The binder covers a surface made of β-strands, several neighbouring loops and a little helix on an FHA domain-containing protein from unclassified Gammaproteobacteria. The binder is a nanobody of 120 residues, with three variable loops, CDR1 to CDR3, on a conserved framework. All structures and changes in binding described here are computed, and none has been confirmed by measurement.

Target sequence: MNIFQQLATALKGLFIRQRPFTCINLVTLFDKERYTVDRSVPSVTIGRNETNTIVIPDDRISRLHCRIDYQEGIGLQITDYSKNGTWITDPELKSAIYLLNKSGWFQINQGYIFLGLPPAGGFNMTRIQFFCF

Starting nanobody: QVQLQESGGGLVQAGGSLRLSCAASGSISSLVYTGWYRQAPGKQRELLASIYRSGSTYYADSVKDRFTISRDNAKNTVYLQINSLKPEDTAVYYCNSSTVNSSGIVDHYWGQGTQVTVSS

Co-folded model of the target and the binder:
């Protein structure tokens, strides 16, 4: 069982974190732009199309690839709408959860989101770092 | 557990072709992705081609017209056909695969690599 399964299964076991998240910071690694998802801006979309909140111009990323939602007290939710899927990892890239046309809830306070490609090192165009506070 | 074994590398003259194979064994029913990568001495590993469970494929611009990725589901093998080879294609070629269980948990696997050497 990887760290994300342990976190998802033992949702109450993640109470090692003593306070719930109040915001999620996202960094697109190819251009280092920063975005915040919080109570005032509770949802962002990510994709190749210019109408998304976060635009990543890569053919492996769908026009509307995924949406990140913040829910106070619970954590981040990621919903995938893509052709090739989304991988969510811990910060040390030891474990991942794959989403294809489904949602996942995550209690981990930092990690990476890989759009359209799995973690394999060296490729920043499809990688987003997240931090939850 | 999944094991990946690359084969099909070797020494070939410029302009030649090889077909690399990535054979998967073990608990393979949940494979969702296989990618071919290469690494030349002193360089970073680069992604060349990808194939998804859906059959979708993608290629790096540097190889788009010369390389073709394909899959034989009966043999659990992903192939990389590499044509019009140049000395610059000399590298160790690796496959990487991802599996997903029913809970969405991903495991990643690398093969040991197969050497491709292109001479003039």
């Amino acid at each position: 069982m990887n760290i994300f399964q342990q976190l998802a299964t033992a949702l109450k076991g993640l109470f090692i974190r003593q306070r719930p998240f109040t915001c999620i910071n996202l960094v697109t690694l190819f251009d280092k732009e920063r975005y915040t998802v919080d109570r005032s801006v509770p949802s962002v979309t990510i994709g190749r199309n210019e109408t998304n909140t976060i635009v990543i111009p890569d053919d492996r990323i769908s026009r509307l690839h995924c949406r990140i939602d913040y829910q106070e007290g619970i954590g981040l939710q990621i919903t995938d709408y893509s052709k090739n899927g989304t991988w969510i990892t811990d910060p040390e890239l030891k474990s991942a959860i794959y989403l294809l046309n489904k949602s996942g809830w995550f209690q981990i306070n930092q990690g990476y989101i890989f759009l359209g490609l799995p973690p394999a090192g060296g490729f920043n165009m499809t990688r987003i770092q997240f931090f939850c506070f | 557990q999944v094991q990946l074994q690359e084969s099909g590398g070797g020494l070939v003259q410029a302009g030649g072709s090889l077909r690399l194979s990535c054979a998967a064994s073990g608990s393979i029913s949940s494979l969702v992705y296989t990618g071919w990568y290469r690494q030349a001495p002193g360089k970073q590993r680069e992604l060349l081609a990808s194939i998804y469970r859906s059959g979708s494929t993608y290629y790096a611009d540097s190889v788009k017209d010369r390389f073709t990725i394909s899959r034989d589901n009966a043999k659990n093998t992903v192939y990389l056909q590499i044509n019009s080879l140049k000395p610059e294609d000399t590298a160790v070629y690796y496959c990487n695969s991802s599996t997903v269980n029913s809970s969405g948990i991903v495991d990643h696997y690398w093969g040991q690599g197969t050497q491709v050497t292109v001479s003039s």

Residues are numbered sequentially along each chain, not by an antibody scheme. At the start, the nanobody's CDR3 runs along the target strand from Ala96 to Tyr98, beside Trp87. CDR2 meets the target's Arg60, Lys83, Asn84 and Gly116, while CDR1 and the framework reach Tyr98, Leu117, Pro118 and Ala120. Each variant is compared with the parent sequence, meaning the best design up to that point.

## Variant 1: Tyr33 to Asp

The nanobody's Tyr33, in CDR1, rests against the target's Leu117 and Pro118. Changing it to Asp is predicted to hurt binding severely, and the edit is dropped. No reliable binding arrangement emerges. A short, charged side chain is probably a poor substitute for a broad ring over two nonpolar residues.

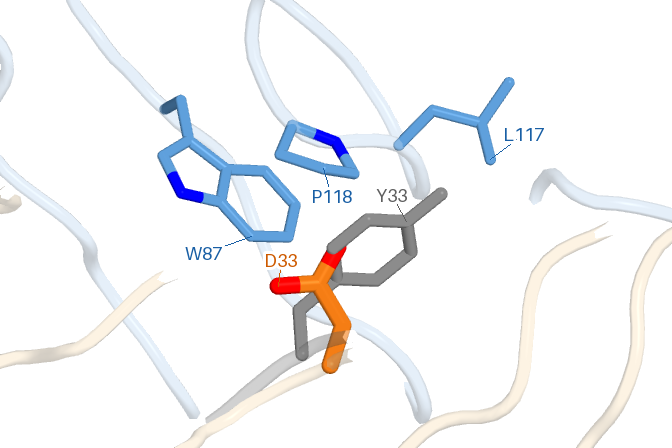
Tyr33 to Asp near the target's Trp87, Leu117 and Pro118, with the old side chain in gray, the new one in orange and target residues in blue. Only one of the repeated predictions is pictured each time, with dashes for its possible hydrogen bonds; the text follows the consensus of the predictions, so the two can differ.

## Variant 2: Tyr52 to Ser

In CDR2, Tyr52 lies against the target's Asn84 and Gly116 and hydrogen-bonds to the Gly116 backbone. With Ser here, the modelled interface is far less stable, so Tyr stays. The variant cannot be placed on the target with confidence. Ser has a hydroxyl too, but presumably lacks both the reach and the packing surface of Tyr.

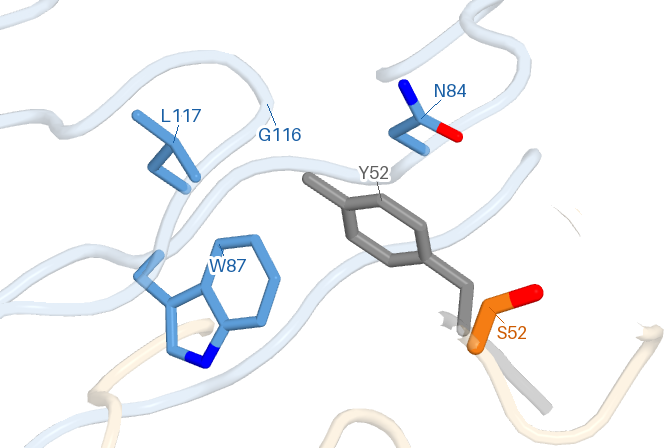
Tyr52 to Ser, overlaid on the parent's pose, with the target's Asn84, Trp87, Gly116 and Leu117.

## Variant 3: Tyr58 to Arg

Tyr58, also in CDR2, touches the target's Arg60 and Asn84 and hydrogen-bonds to the latter. Replacing it with Arg is a large predicted loss, and the parent sequence stands. The complex has no dependable structure. One plausible cause is repulsion, since the edit brings a positive charge close to the target's Arg60.

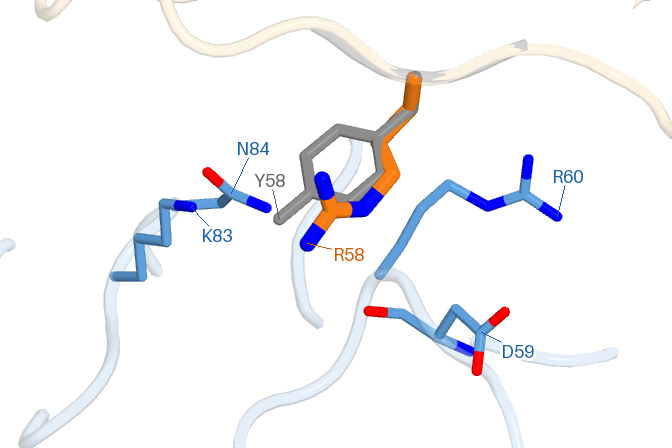
Tyr58 to Arg, overlaid on the parent's pose, among the target's Asp59, Arg60, Lys83 and Asn84.

## Variant 4: Thr99 to Ser

This edit removes a methyl group from Thr99, a CDR3 residue with no lasting contact with the target. The variant is predicted to bind more tightly and becomes the parent sequence. Ser99 makes no steady contact either, so the contacts do not explain the gain. An indirect effect on the shape of CDR3 is possible.

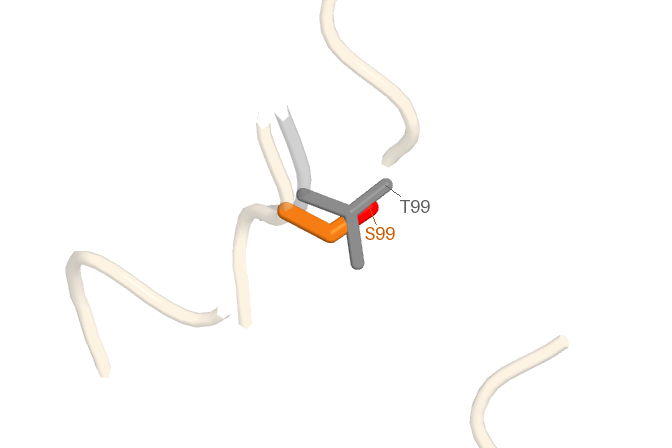
Thr99 to Ser, with no target residue near enough to be drawn.

## Variant 5: Tyr52 to Phe

Phe keeps the ring that the nanobody's Tyr52 lays against the target's Asn84 and Gly116, but lacks its hydroxyl. Predicted affinity falls sharply, and the edit is discarded. No convincing complex is obtained. Because only the hydroxyl differs, the result suggests that the hydrogen bond to the Gly116 backbone matters and that the ring alone is insufficient.

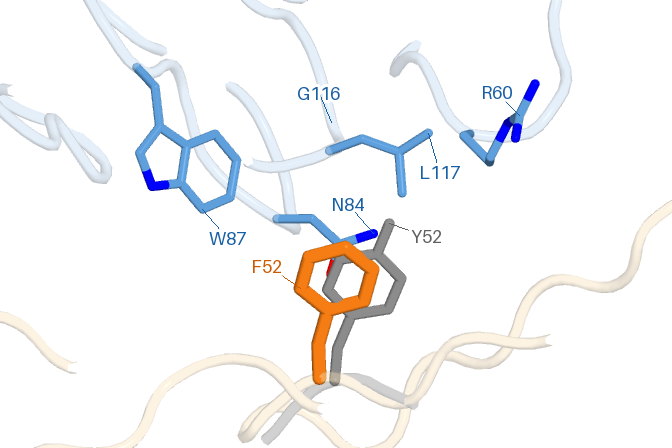
Tyr52 to Phe beside the target's Arg60, Asn84, Trp87, Gly116 and Leu117.

## Variant 6: Tyr58 to Ile, Ser98 to Ala, Val106 to Ala

In the current parent, Tyr58 contacts the target's Asp59, Arg60 and Asn84, with a hydrogen bond to Asn84. The nanobody's Ser98, in CDR3, only grazes Trp87 and Pro118. Val106, in the same loop, covers the target's Trp87, Ala96, Ile97 and Tyr98 and shares a backbone hydrogen bond with Ala96. Together, the three edits are predicted to help binding, and all are carried forward.

The nanobody shifts on the target. Ile58 keeps Asp59 and Arg60 but gives up Asn84, and the new Ala98 settles against Pro118. Ala106 now touches only Ala96, retaining the backbone bond, while the nanobody's His108 leaves the target's Pro119. Smaller or less polar side chains may allow a better seating, but no single edit can be credited. Evidently a design can improve while shedding contacts.

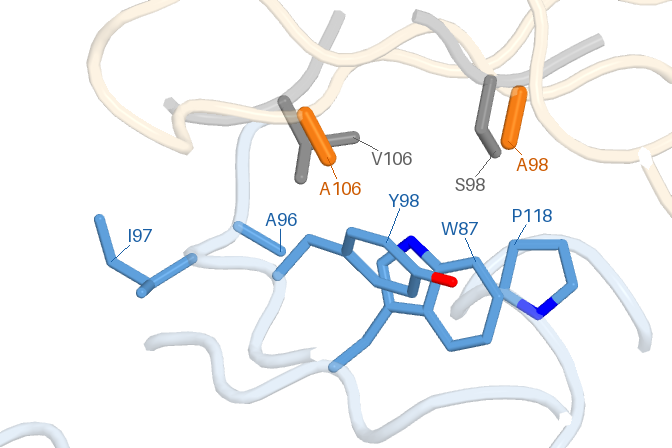
Val106 to Ala and Ser98 to Ala, with the target's Trp87, Ala96, Ile97, Tyr98 and Pro118.

## Variant 7: Tyr52 to Arg

Arg, a long hydrogen-bond donor, replaces the Tyr52 that packs against the target's Asn84 and Gly116 and bonds to the Gly116 backbone. The computed interface is much less stable, and Tyr is retained.

Arg52 preserves the hydrogen bond and the Asn84 contact, but no longer packs against Gly116. The nanobody's Ala98 also loses Pro118. New contacts from its Tyr37, Leu47 and Ser56, to the target's Ala120, Phe123 and Asn84 respectively, do not compensate. Taken with the Ser and Phe results, this suggests that the site needs the ring and the hydrogen bond together.

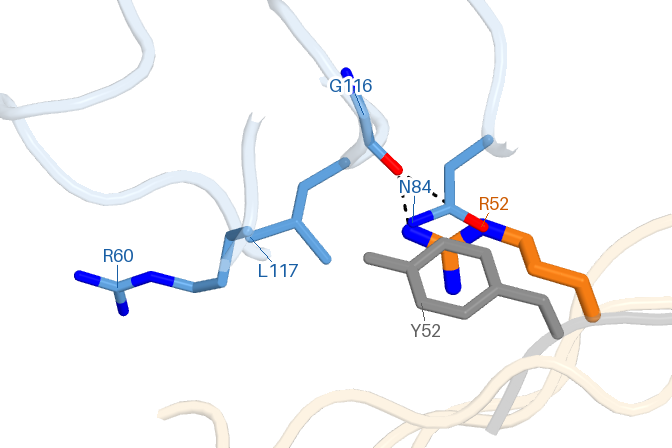
Tyr52 to Arg near the target's Arg60, Asn84, Gly116 and Leu117.

## Variant 8: Val100 to Tyr

Val100, in CDR3, leans on the target's Tyr98. Enlarging it to Tyr is a heavy loss in predicted binding, and the edit is not kept. The variant has no well-defined position on the target. Although two aromatic rings can stack favorably, this site may have room only for a compact side chain.

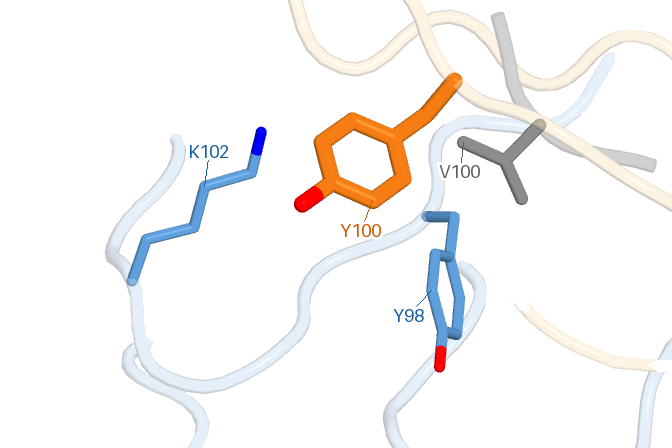
Val100 to Tyr beside the target's Tyr98 and Lys102.

## Variant 9: Ala106 to Gly

The nanobody's Ala106 packs against the target's Ala96 and pairs with it through a backbone hydrogen bond. The Gly variant is expected to bind less tightly than the parent sequence, so Ala remains. The hydrogen bond survives, but the packing disappears. The methyl group probably contributes a useful contact, and Gly may also make this stretch of backbone too flexible.

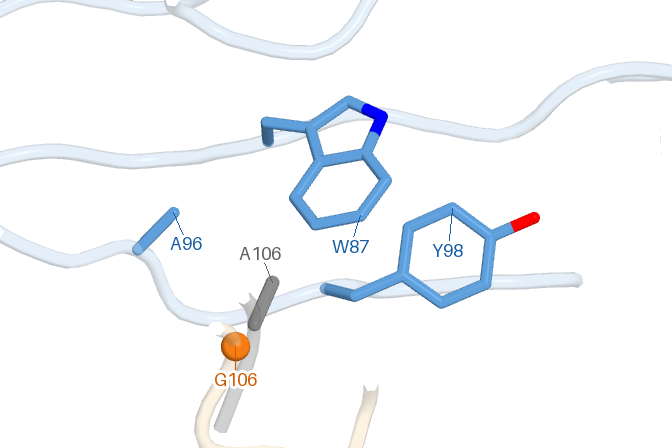
Ala106 to Gly opposite the target's Trp87, Ala96 and Tyr98.

## Variant 10: Ser50 to Gly

Ser50, in CDR2, just brushes the target's Leu117. With Gly in its place, predicted affinity stays about level, and the parent sequence is unchanged.

Gly50 has no steady contact, and the binder moves. Its Tyr37 gains the target's Ala120, and its Tyr52 gains contact with Tyr98 and a hydrogen bond to Trp87. Meanwhile, its Tyr33 loses Leu117 and its Ala98 loses Pro118. These gains and losses appear to cancel.

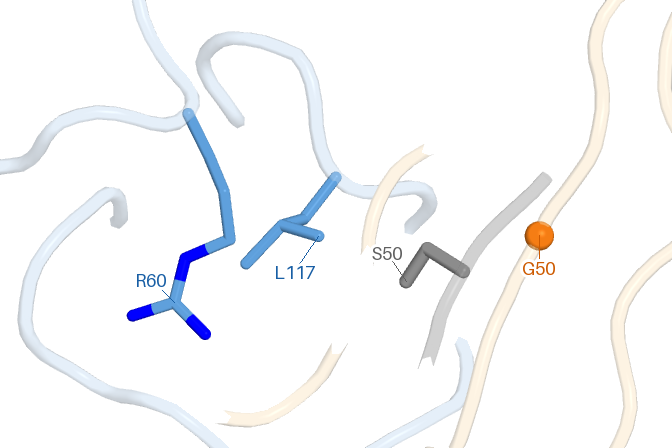
Ser50 to Gly near the target's Arg60 and Leu117.

## Variant 11: Asn96 to Met

The nanobody's Asn96, at the base of CDR3, makes only glancing contact with the target's Pro118 and Ala120. The change to Met is predicted to help binding and joins the parent sequence. Met96 packs against both residues. Its longer, flexible, nonpolar side chain likely fills space that the polar amide left open, on a patch with little to offer for side-chain hydrogen bonding.

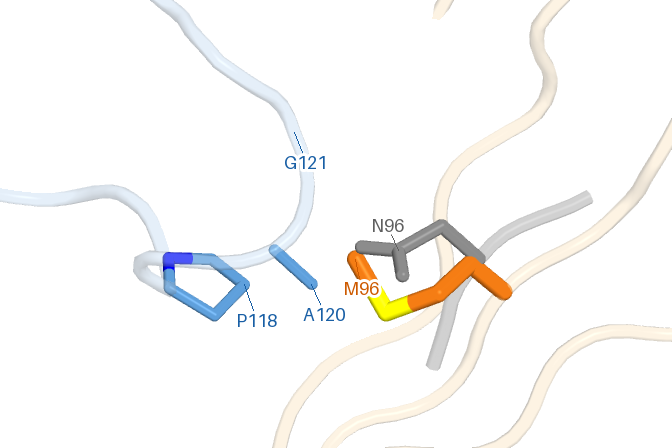
Asn96 to Met with the target's Pro118, Ala120 and Gly121.

## Variant 12: Tyr33 to Ala

This edit trims the nanobody's Tyr33, which covers the target's Leu117 and Pro118, to a methyl group. The modelled interface is far less stable, and the edit is rejected.

Ala33 makes no lasting contact, and the nanobody shifts. Its Ser56, Ile58 and Tyr59 pick up the target's Asn84, Leu117 and Arg60 respectively, but its Met96 and His108 lose Ala120 and its Ala98 loses Pro118. The ring thus seems to help position CDR3 as well as making contacts of its own.

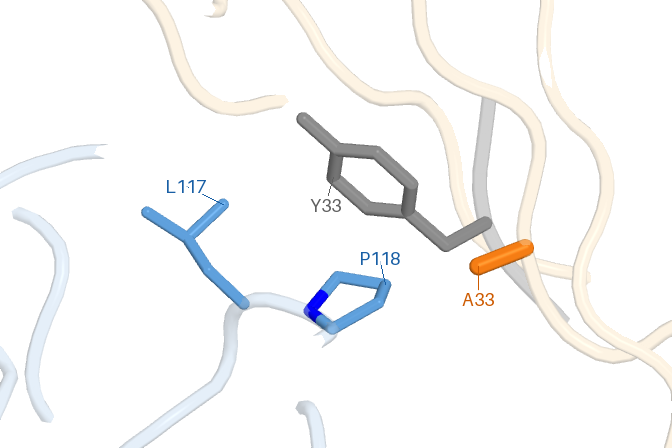
Tyr33 to Ala next to the target's Leu117 and Pro118.

## Variant 13: Tyr33 to Leu

Leu offers a sizeable nonpolar replacement for the Tyr33 ring over the target's Leu117 and Pro118. The prediction is a large loss for binding, so Tyr stays.

Leu33 touches Pro118 and Trp87 but misses Leu117. The nanobody's Ser56, Ile58 and Ala106 gain the target's Asn84, Leu117 and Trp87 respectively, yet CDR3 loses the same contacts with Pro118 and Ala120 as in the Ala variant. Hydrophobicity alone is apparently not enough, and the length or flat shape of Tyr probably matters.

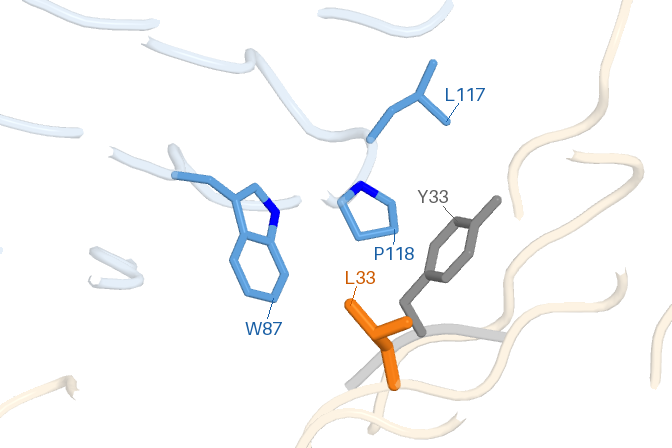
Tyr33 to Leu with the target's Trp87, Leu117 and Pro118.

## Variant 14: Ser56 to Leu

In the current parent, Ser56 of CDR2 sits against the target's Lys83. The Leu variant is predicted to bind less tightly and is set aside. Leu56 still touches Lys83, while the nanobody's Val32 loses the target's Tyr98. Extra nonpolar bulk by this polar loop seems to add nothing and may nudge CDR1 out of place.

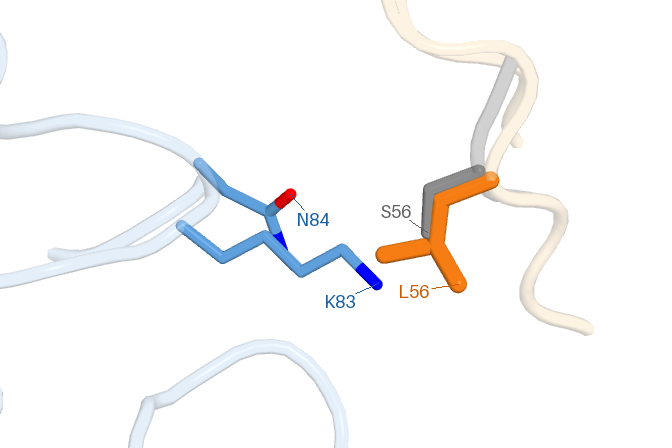
Ser56 to Leu beside the target's Lys83 and Asn84.

## Variant 15: Tyr33 to Arg

Here Arg takes the place of the Tyr33 that spans the target's Leu117 and Pro118. Computed affinity drops steeply, and the parent sequence is kept. No trustworthy arrangement is found. Arg has length, but it lacks the ring and puts a charge on a nonpolar patch, which fits the earlier results at this position.

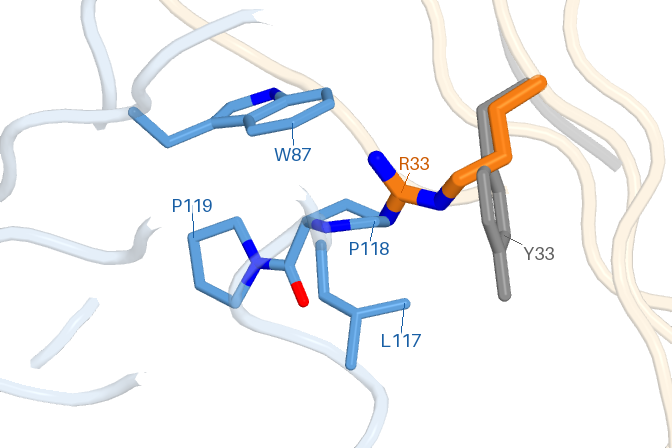
Tyr33 to Arg, overlaid on the parent's pose, with the target's Trp87, Leu117, Pro118 and Pro119.

## Variant 16: Val32 to Ile, Tyr52 to Leu, Ala106 to Leu

The nanobody's Val32, in CDR1, touches the target's Tyr98. Tyr52 packs against Asn84 and Gly116 and bonds to the Gly116 backbone, and Ala106 packs and pairs with the target's Ala96. The combination is predicted to hurt binding badly, and none of the edits is kept.

The complex cannot be modelled with confidence. Losing Tyr52 could be enough to explain this, given the other substitutions there, but crowding by Ile32 or Leu106 cannot be excluded.

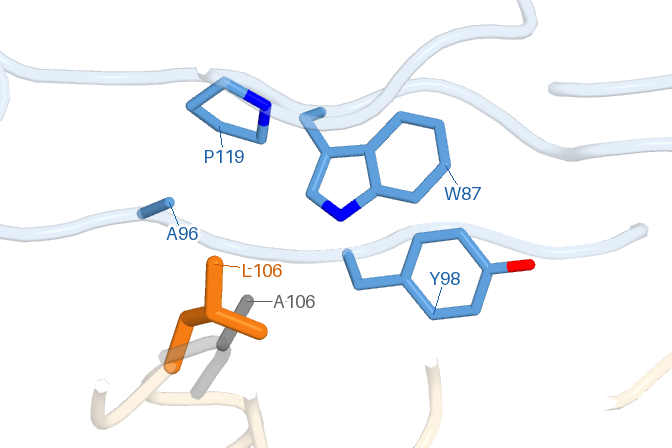
Ala106 to Leu with the target's Trp87, Ala96, Tyr98 and Pro119.

## The final design

The best design is variant 11, which carries Tyr58 to Ile, Asn96 to Met, Ser98 to Ala, Thr99 to Ser and Val106 to Ala. It is predicted to bind far better than the starting nanobody, and its interface is modelled with confidence.

Final sequence: QVQLQESGGGLVQAGGSLRLSCAASGSISSLVYTGWYRQAPGKQRELLASIYRSGSTIYADSVKDRFTISRDNAKNTVYLQINSLKPEDTAVYYCMSASVNSSGIADHYWGQGTQVTVSS

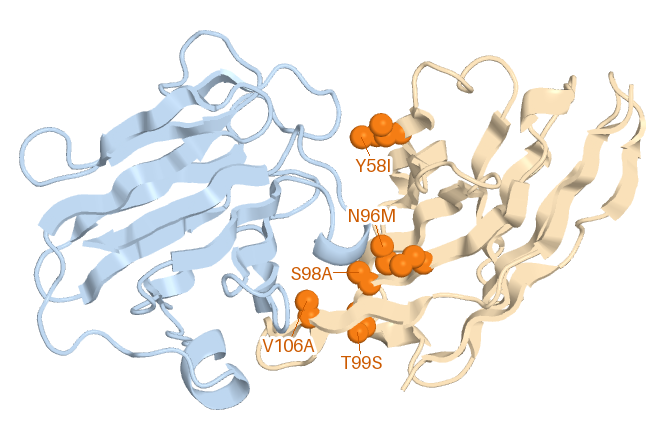
The final complex, with the target in pale blue, the nanobody in pale orange and the side chains that differ from the start as orange spheres.

## What this target wants from a binder

The predictions favor two tyrosine anchors on the binder. Tyr33 covers the target's Leu117 and Pro118, while Tyr52 combines ring packing at Asn84 and Gly116 with a hydrogen bond to the Gly116 backbone. No replacement tried at either position is tolerated.

Around these anchors, the predictions favor nonpolar cover for the target stretch from Leu117 to Gly121. Met96 has the clearest individual support, and the binder's Ala98, Leu47, Tyr37 and His108 also lie on this stretch. Along the target's strand, CDR3 keeps backbone hydrogen bonds from Gly104 to Tyr98 and from Ala106 to Ala96, with compact side chains nearby: Ala rather than Gly at 106, and Val rather than Tyr at 100. Ser is preferred to Thr at 99, for reasons the contacts do not reveal. Ile58 fits beside the target's Arg60, although it was tested only together with Ala98 and Ala106.

The models argue against charged or smaller residues at binder position 33, loss of either the ring or the hydroxyl at 52, Arg at 58 near the target's Arg60, and added bulk at 56 or 100.